Mutating a minibinder against a Parasutterella DUF3455 protein

The target is a DUF3455 domain-containing protein from Parasutterella.

Target sequence: MNKQGVFRIVVLAVLSTAFGGCSTYNKLFPKIEAETKYQPLGEHSAIKSLSGEGTVTYVCTADDKGTFYKFENMSVQLYSSSNFLLAEILGPDQTLIYKDGSRAEKLIPLRWGDSEAIDNEFSMPDILFGVSDFKAKKGSEIEGMKYITRYRTVGGIPQIPCSQDQAGKTYSVPFQAKYLFWK

Starting binder: DYLEIILLVTYKGDKYLYIYRKDKKGLEDLYVVESDNPDFPKNMKESMKLHKKVLKKVREYLAK

A model of the two together, with the target as the first chain:
Amino acid sequence: MNKQGVFRIVVLAVLSTAFGGCSTYNKLFPKIEAETKYQPLGEHSAIKSLSGEGTVTYVCTADDKGTFYKFENMSVQLYSSSNFLLAEILGPDQTLIYKDGSRAEKLIPLRWGDSEAIDNEFSMPDILFGVSDFKAKKGSEIEGMKYITRYRTVGGIPQIPCSQDQAGKTYSVPFQAKYLFWK
Amino acid sequence: DYLEIILLVTYKGDKYLYIYRKDKKGLEDLYVVESDNPDFPKNMKESMKLHKKVLKKVREYLAK
């Protein structure tokens, strides 16, 4: 039973590009195994897996509708499995800056859900991002990237409640996650 | 190819233009392309709450 008064639904027959081809598996080269349900639609390949560590910053905000933590900033460093710093996710738009100068200006949430952490009310969501204005350097190891999954998130949400007498205060909290890049 | 649905959503006085997509394997996207709410999506708890409400409605619509 729908509350159709607040919805407009337009079903487009998607121009079905015939996937007239089967997806030919490259049986000679193992793929990075995706350990998350937040994968891109259709056929995409995971190309890079990094570990993220950093902080998320909020301002406790009060208005006539109540109080809430307003996301202000993110500063996350992304490391290879060998602990080399390969990228950062910075600022209010979660700008991706890769070590080779490749850059995505904004990460756009496409799908998300609760963290799988045991106490997930203090952990940021797992999420699939699309990327905005991605500019890759020639020959970049992430050339062709279109999506990023953030998963296995821990932390990033303040445990101190945002009450009215905390309004205006800034809180930076630690955050960890895995990041999986897709083309 | 996927199913795509464009949704106009009003919630607590604000308007949101959502796109829902579902592929043949059952994976679903649901995202906002435009909103007149200046705190969206920076008020994360409300944004996640709205996302769950919209997704539930779309799934109910598709189930009939």

All structures and binding changes here are computed predictions, not measurements.

Q: What does Leu8Glu + Val54Thr do to the binder? Leu8, in its first strand, grazes target Arg8, while Val54, in its helix, has no steady contact.

A: It gives a large predicted gain and becomes the working design. Glu8 forms a backbone hydrogen bond with target Val10 and rests against Leu12, Thr54 brushes target Phe7 and Ile9, and binder Pro41 meets target Trp112. Better strand pairing may contribute, though neither mutation can be credited alone.

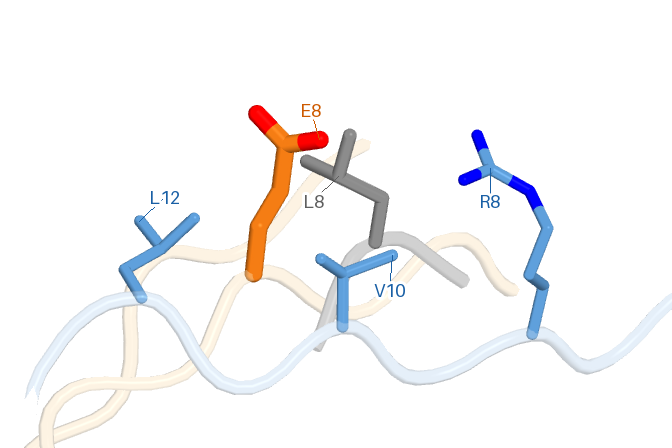
Leu8Glu, old side chain gray and new orange, with target Arg8, Val10 and Leu12 in blue. Each close-up shows one of several predicted models, with close polar atoms joined by dashes; the text counts only contacts that most of the models share.

Q: What about Leu30Met, in the third strand, where Leu30 pairs its backbone with target Leu110?

A: Predicted binding is much weaker. The pairing survives and binder His51 gains a hydrogen bond to target Trp112, but neighboring binder Asp29 loses its salt bridge to target Arg111, which may explain the cost.

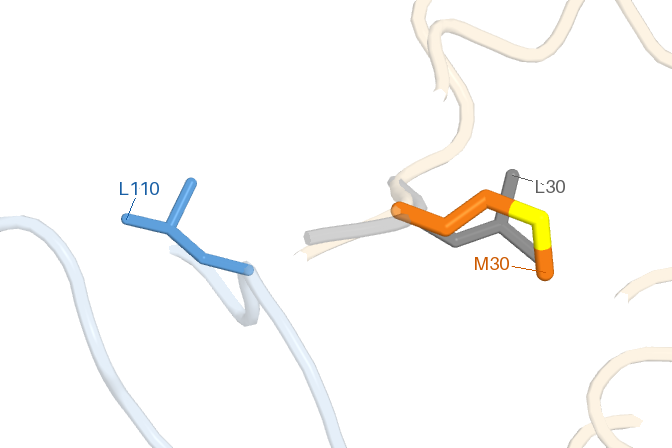
Leu30Met with target Leu110.

Q: How does Lys24Gln + Asp39His fare? Of these loop residues, Lys24 has no steady contact, while Asp39 touches target Phe68, salt-bridges Lys70 and sits near the like-charged Asp63.

A: Predicted binding is reduced. Gln24 finds no partner, and His39 keeps only target Phe68. The salt bridge may be worth more than the relief from repulsion.

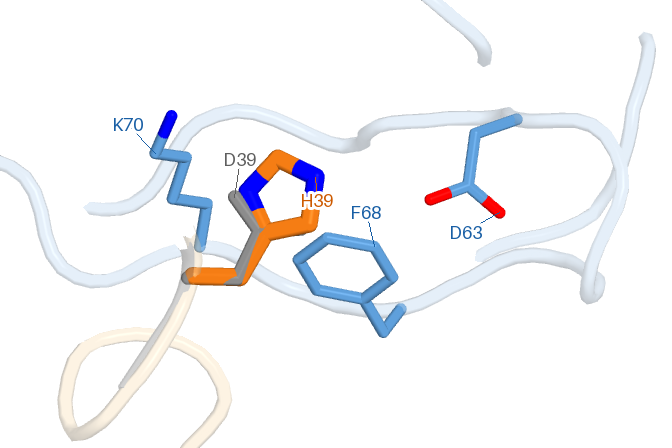
Asp39His with target Asp63, Phe68 and Lys70.

Q: And Glu28Asp? This third-strand glutamate hydrogen-bonds through its backbone to target Arg111.

A: The predicted loss is large. That bond remains, but binder Glu4, Pro41 and Tyr61 stop packing against target Leu15, Trp112 and Val11, respectively. The local contacts don't explain these distant effects.

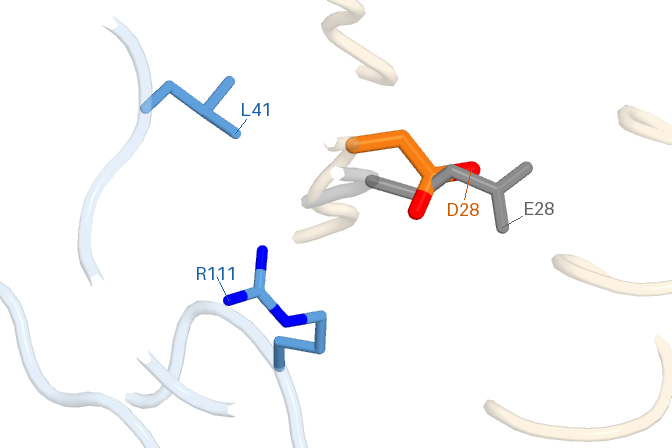
Glu28Asp with target Leu41 and Arg111.

Q: What happens with Lys42Tyr? Loop residue Lys42 lies against target Lys70 and Phe71, pairing backbones with the latter.

A: It is predicted to impair binding greatly. Tyr42 keeps those contacts, although binder Pro41 leaves target Trp112. Perhaps the bulky ring shifts the loop.

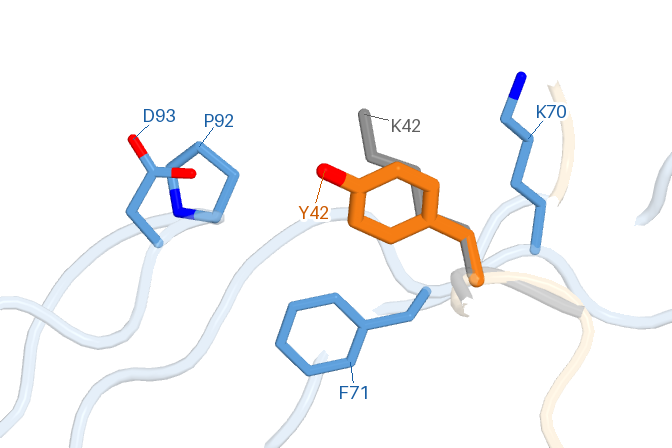
Lys42Tyr with target Lys70, Phe71, Pro92 and Asp93.

Q: What does Leu17Met + Asp29Leu do? Second-strand Leu17 grazes target Leu12, and third-strand Asp29 touches target Leu41 and Leu110 while salt-bridging Arg111.

A: Predicted binding is far weaker, and the binder cannot be placed reliably. Removing the charge opposite target Arg111 is a plausible cause, but it is not tested alone.

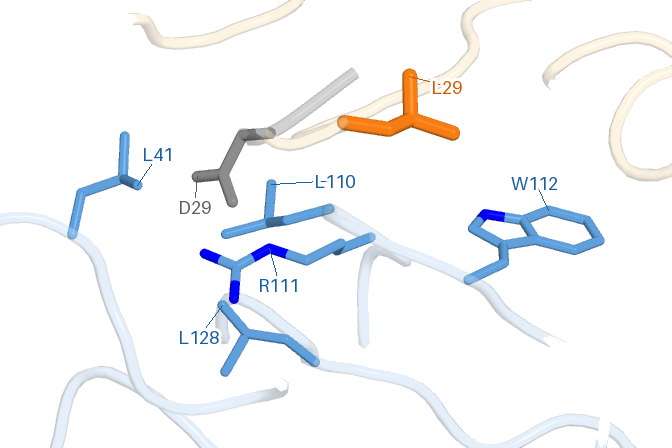
Asp29Leu, overlaid on the earlier pose, with target Leu41, Leu110 and Arg111.

Q: How about Glu8Leu + Lys53Met? Glu8 pairs with target Val10 and touches Leu12, and helix residue Lys53 leans on target Phe7.

A: A large predicted loss follows. Both positions keep their contacts, so the backbone pairing does not require glutamate. Elsewhere, binder Lys25 loses its bond to target Gly42, and binder Met44 leaves target Met124. Which mutation is responsible is unclear.

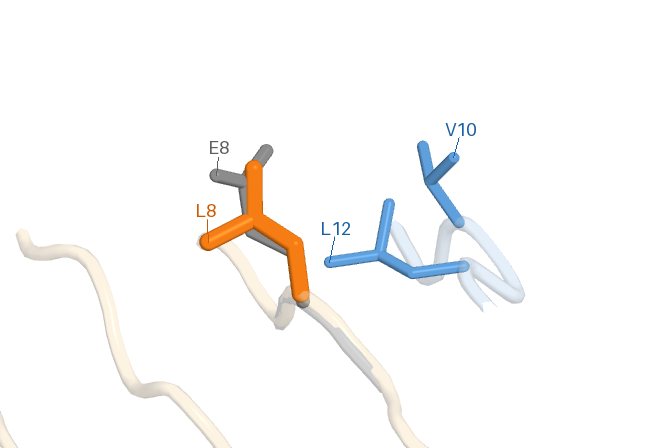
Glu8Leu with target Val10 and Leu12.

Q: What comes of Lys25Tyr? This loop lysine touches target Phe29 and hydrogen-bonds to the backbone of target Gly42.

A: Predicted binding is sharply reduced. Tyr25 touches target Lys31 and Gly42 and bonds to Glu43, while binder Tyr2 bonds to target Thr17. These additions apparently cannot replace the lysine's interactions and the lost contact between binder Pro41 and target Trp112.

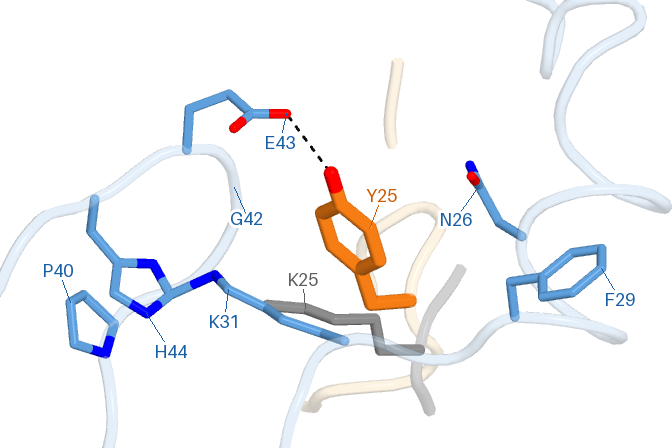
Lys25Tyr with target Phe29, Lys31, Gly42 and Glu43.

Q: What about Lys25Leu + Lys42His? The first lysine meets target Phe29 and Gly42, the second target Lys70 and Phe71.

A: The variant is predicted to impair binding severely, and no dependable pose emerges. Both loops may prefer a long, positively charged side chain.

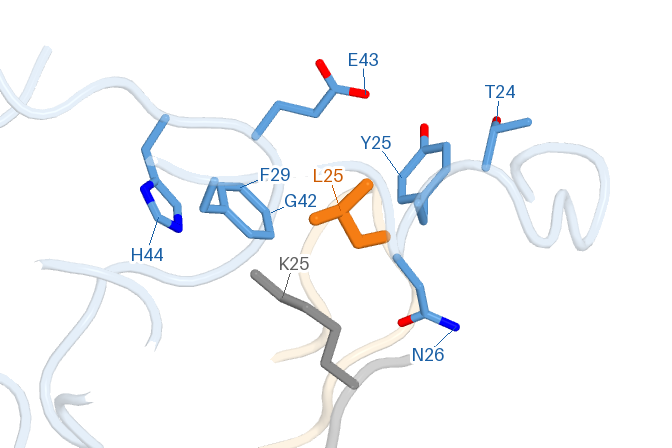
Lys25Leu, overlaid on the earlier pose, with target Phe29, Gly42 and His44.

Q: How does Tyr61Glu fare? Tyr61, near the end of the helix, rests on target Val11.

A: Predicted binding is much weaker. Glu61 makes no steady contact, probably because a carboxylate is a poor cover for valine. Binder Asp14 also loses its salt bridge to target Lys65, and binder Lys25 and Pro41 lose their links to target Gly42 and Trp112.

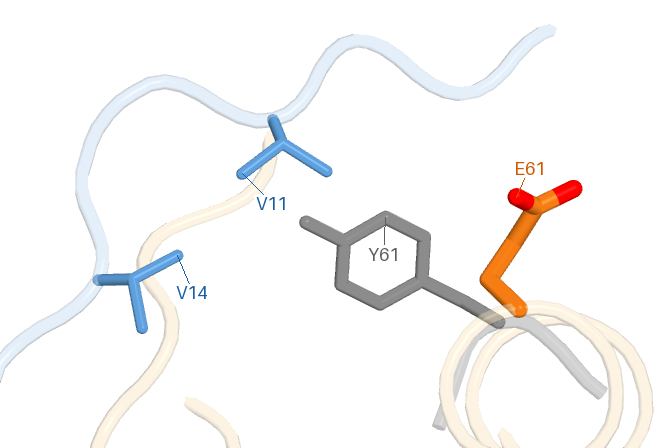
Tyr61Glu with target Val11 and Val14.

Q: And Lys42Ile, replacing the loop lysine that lies along target Lys70 and Phe71?

A: This is a large predicted loss, with no trustworthy placement. A side chain that branches next to the backbone may suit this loop no better than a ring.

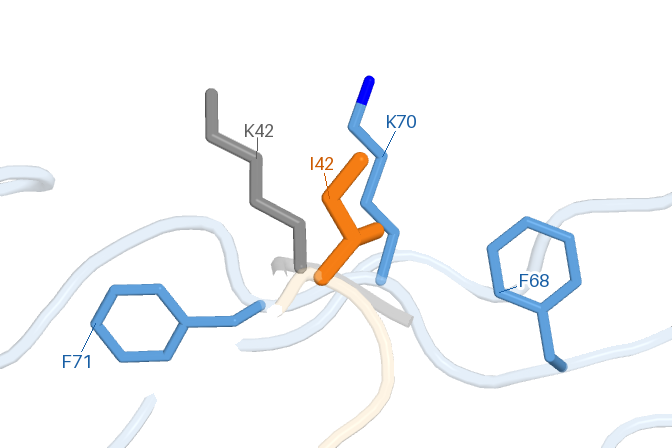
Lys42Ile with target Phe68, Lys70 and Phe71.

Q: What does Met48Phe + His51Tyr do? Both helix residues touch target Trp112, and Met48 also reaches target Gly113 and Pro125.

A: Predicted binding is improved, and both mutations join the working design. Phe48 adds target Asp114 to the old contacts, while Tyr51 lies against target Arg111 and Trp112 and bonds to the tryptophan's backbone. Binder Asp1 gains a bond to target Phe19, though binder Pro41 leaves target Trp112. Together, the larger rings probably cover this patch more fully.

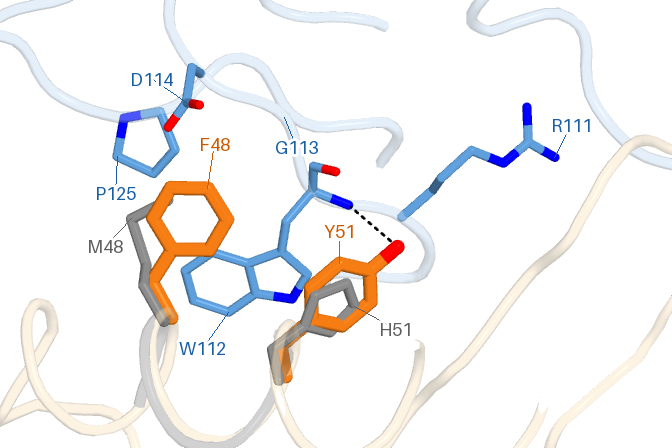
Met48Phe + His51Tyr with target Arg111, Trp112, Gly113, Asp114 and Pro125.

Q: What happens with Glu4Leu + Lys42Gln? First-strand Glu4 touches and pairs backbones with target Leu15, and Lys42 meets target Lys70 and Phe71.

A: Predicted binding is greatly reduced, leaving the pose uncertain. This fits the sensitivity of binder position 42, though Glu4Leu may contribute.

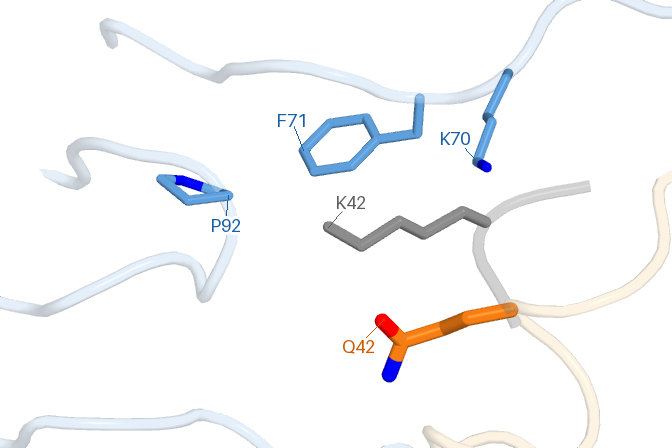
Lys42Gln, overlaid on the earlier pose, with target Lys70, Phe71 and Pro92.

Q: How about Phe48Leu? The helix phenylalanine covers target Trp112, Gly113, Asp114 and Pro125.

A: Predicted binding is essentially unchanged, so Phe48 stays. Leu48 touches only target Trp112, binder Tyr2 picks up target Thr17, and binder Asp1 loses its bond to target Phe19. The ring seems dispensable, hinting that Tyr51 matters more in the earlier pair.

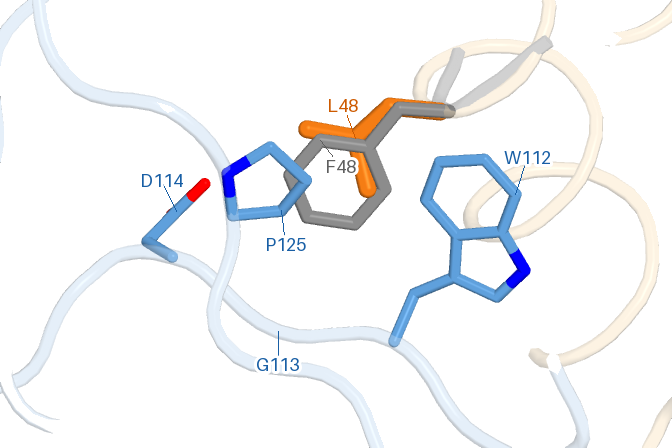
Phe48Leu with target Trp112, Gly113, Asp114 and Pro125.

Q: What comes of Asn43Ile? Asn43 sits just before the helix, against target Phe68.

A: It brings a large predicted loss and no reliable pose. Although its partner is hydrophobic, asparagine may support the turn into the helix in a way isoleucine cannot.

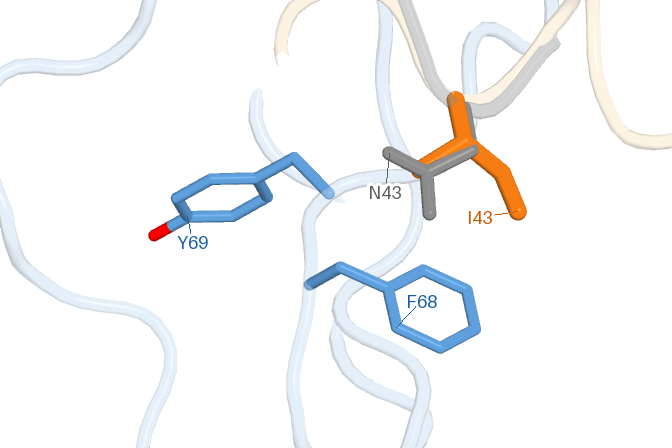
Asn43Ile with target Phe68 and Tyr69.

Q: How does Glu4Asp + Leu30Phe fare? These strand residues pair backbones with target Leu15 and Leu110, respectively.

A: Predicted binding is far weaker, and the complex is too uncertain to interpret. Aspartate's low preference for strands or phenylalanine's bulk could disturb the pairing.

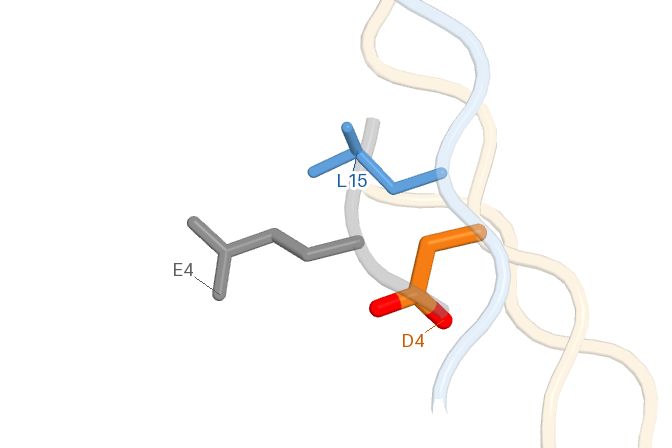
Glu4Asp with target Leu15.

Q: And Val9Tyr + Leu27Gln? First-strand Val9 nestles against target Phe7 and Ile9, and third-strand Leu27 against target Gln39.

A: The pair is predicted to impair binding heavily, with no convincing placement. Crowding by tyrosine or loss of leucine's nonpolar surface could be responsible.

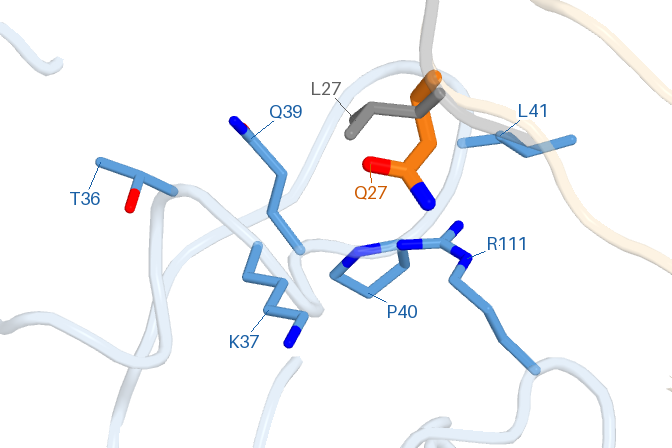
Leu27Gln, overlaid on the earlier pose, with target Gln39, Pro40 and Leu41.

Q: What does Phe40Tyr do? This loop phenylalanine has no steady target contact.

A: Predicted binding is stronger, and Tyr40 enters the working design. It only brushes target Trp112, while the backbone of binder Lys12 gains a hydrogen bond to target Lys65. These small changes don't clearly explain the result.

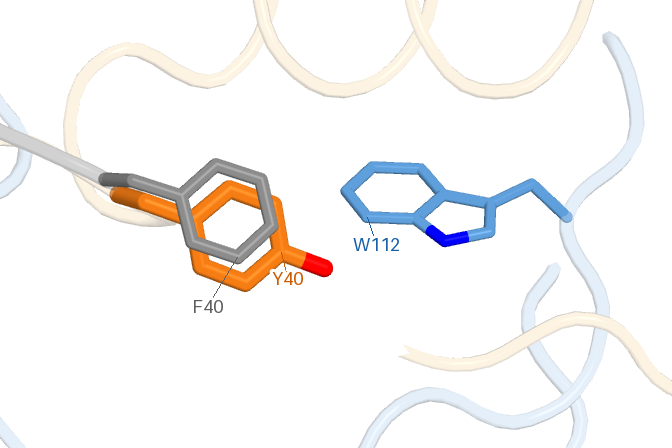
Phe40Tyr with target Trp112.

The best design carries Leu8Glu + Phe40Tyr + Met48Phe + His51Tyr + Val54Thr, a large predicted gain over the start.

Final binder: DYLEIILEVTYKGDKYLYIYRKDKKGLEDLYVVESDNPDYPKNMKESFKLYKKTLKKVREYLAK

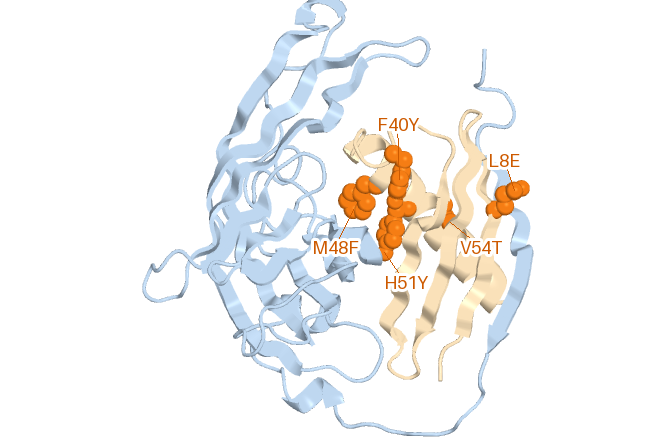
The final complex, target pale blue and binder pale orange, with side chains changed from the start as orange spheres.

The predictions favor a binder whose first strand pairs along target residues 6 to 15, with Glu4, Glu8 and a compact Val9, while the helix carries Thr54 and lays an aromatic Tyr61 over target Val11. Around target Trp112, they favor tyrosine at binder positions 40 and 51 and a hydrophobic residue, phenylalanine or leucine, at 48. They also favor keeping binder Asp29 and Asp39 opposite target Arg111 and Lys70, and binder Lys25, Lys42 and Asn43 in the loops.

The changes to avoid are removing those charges, making those three loop residues aromatic or hydrophobic, and putting an acid at position 61. Even conservative swaps at binder Glu28 and Leu30 bring large predicted losses, so a residue that meets the target through its backbone is not necessarily free to vary.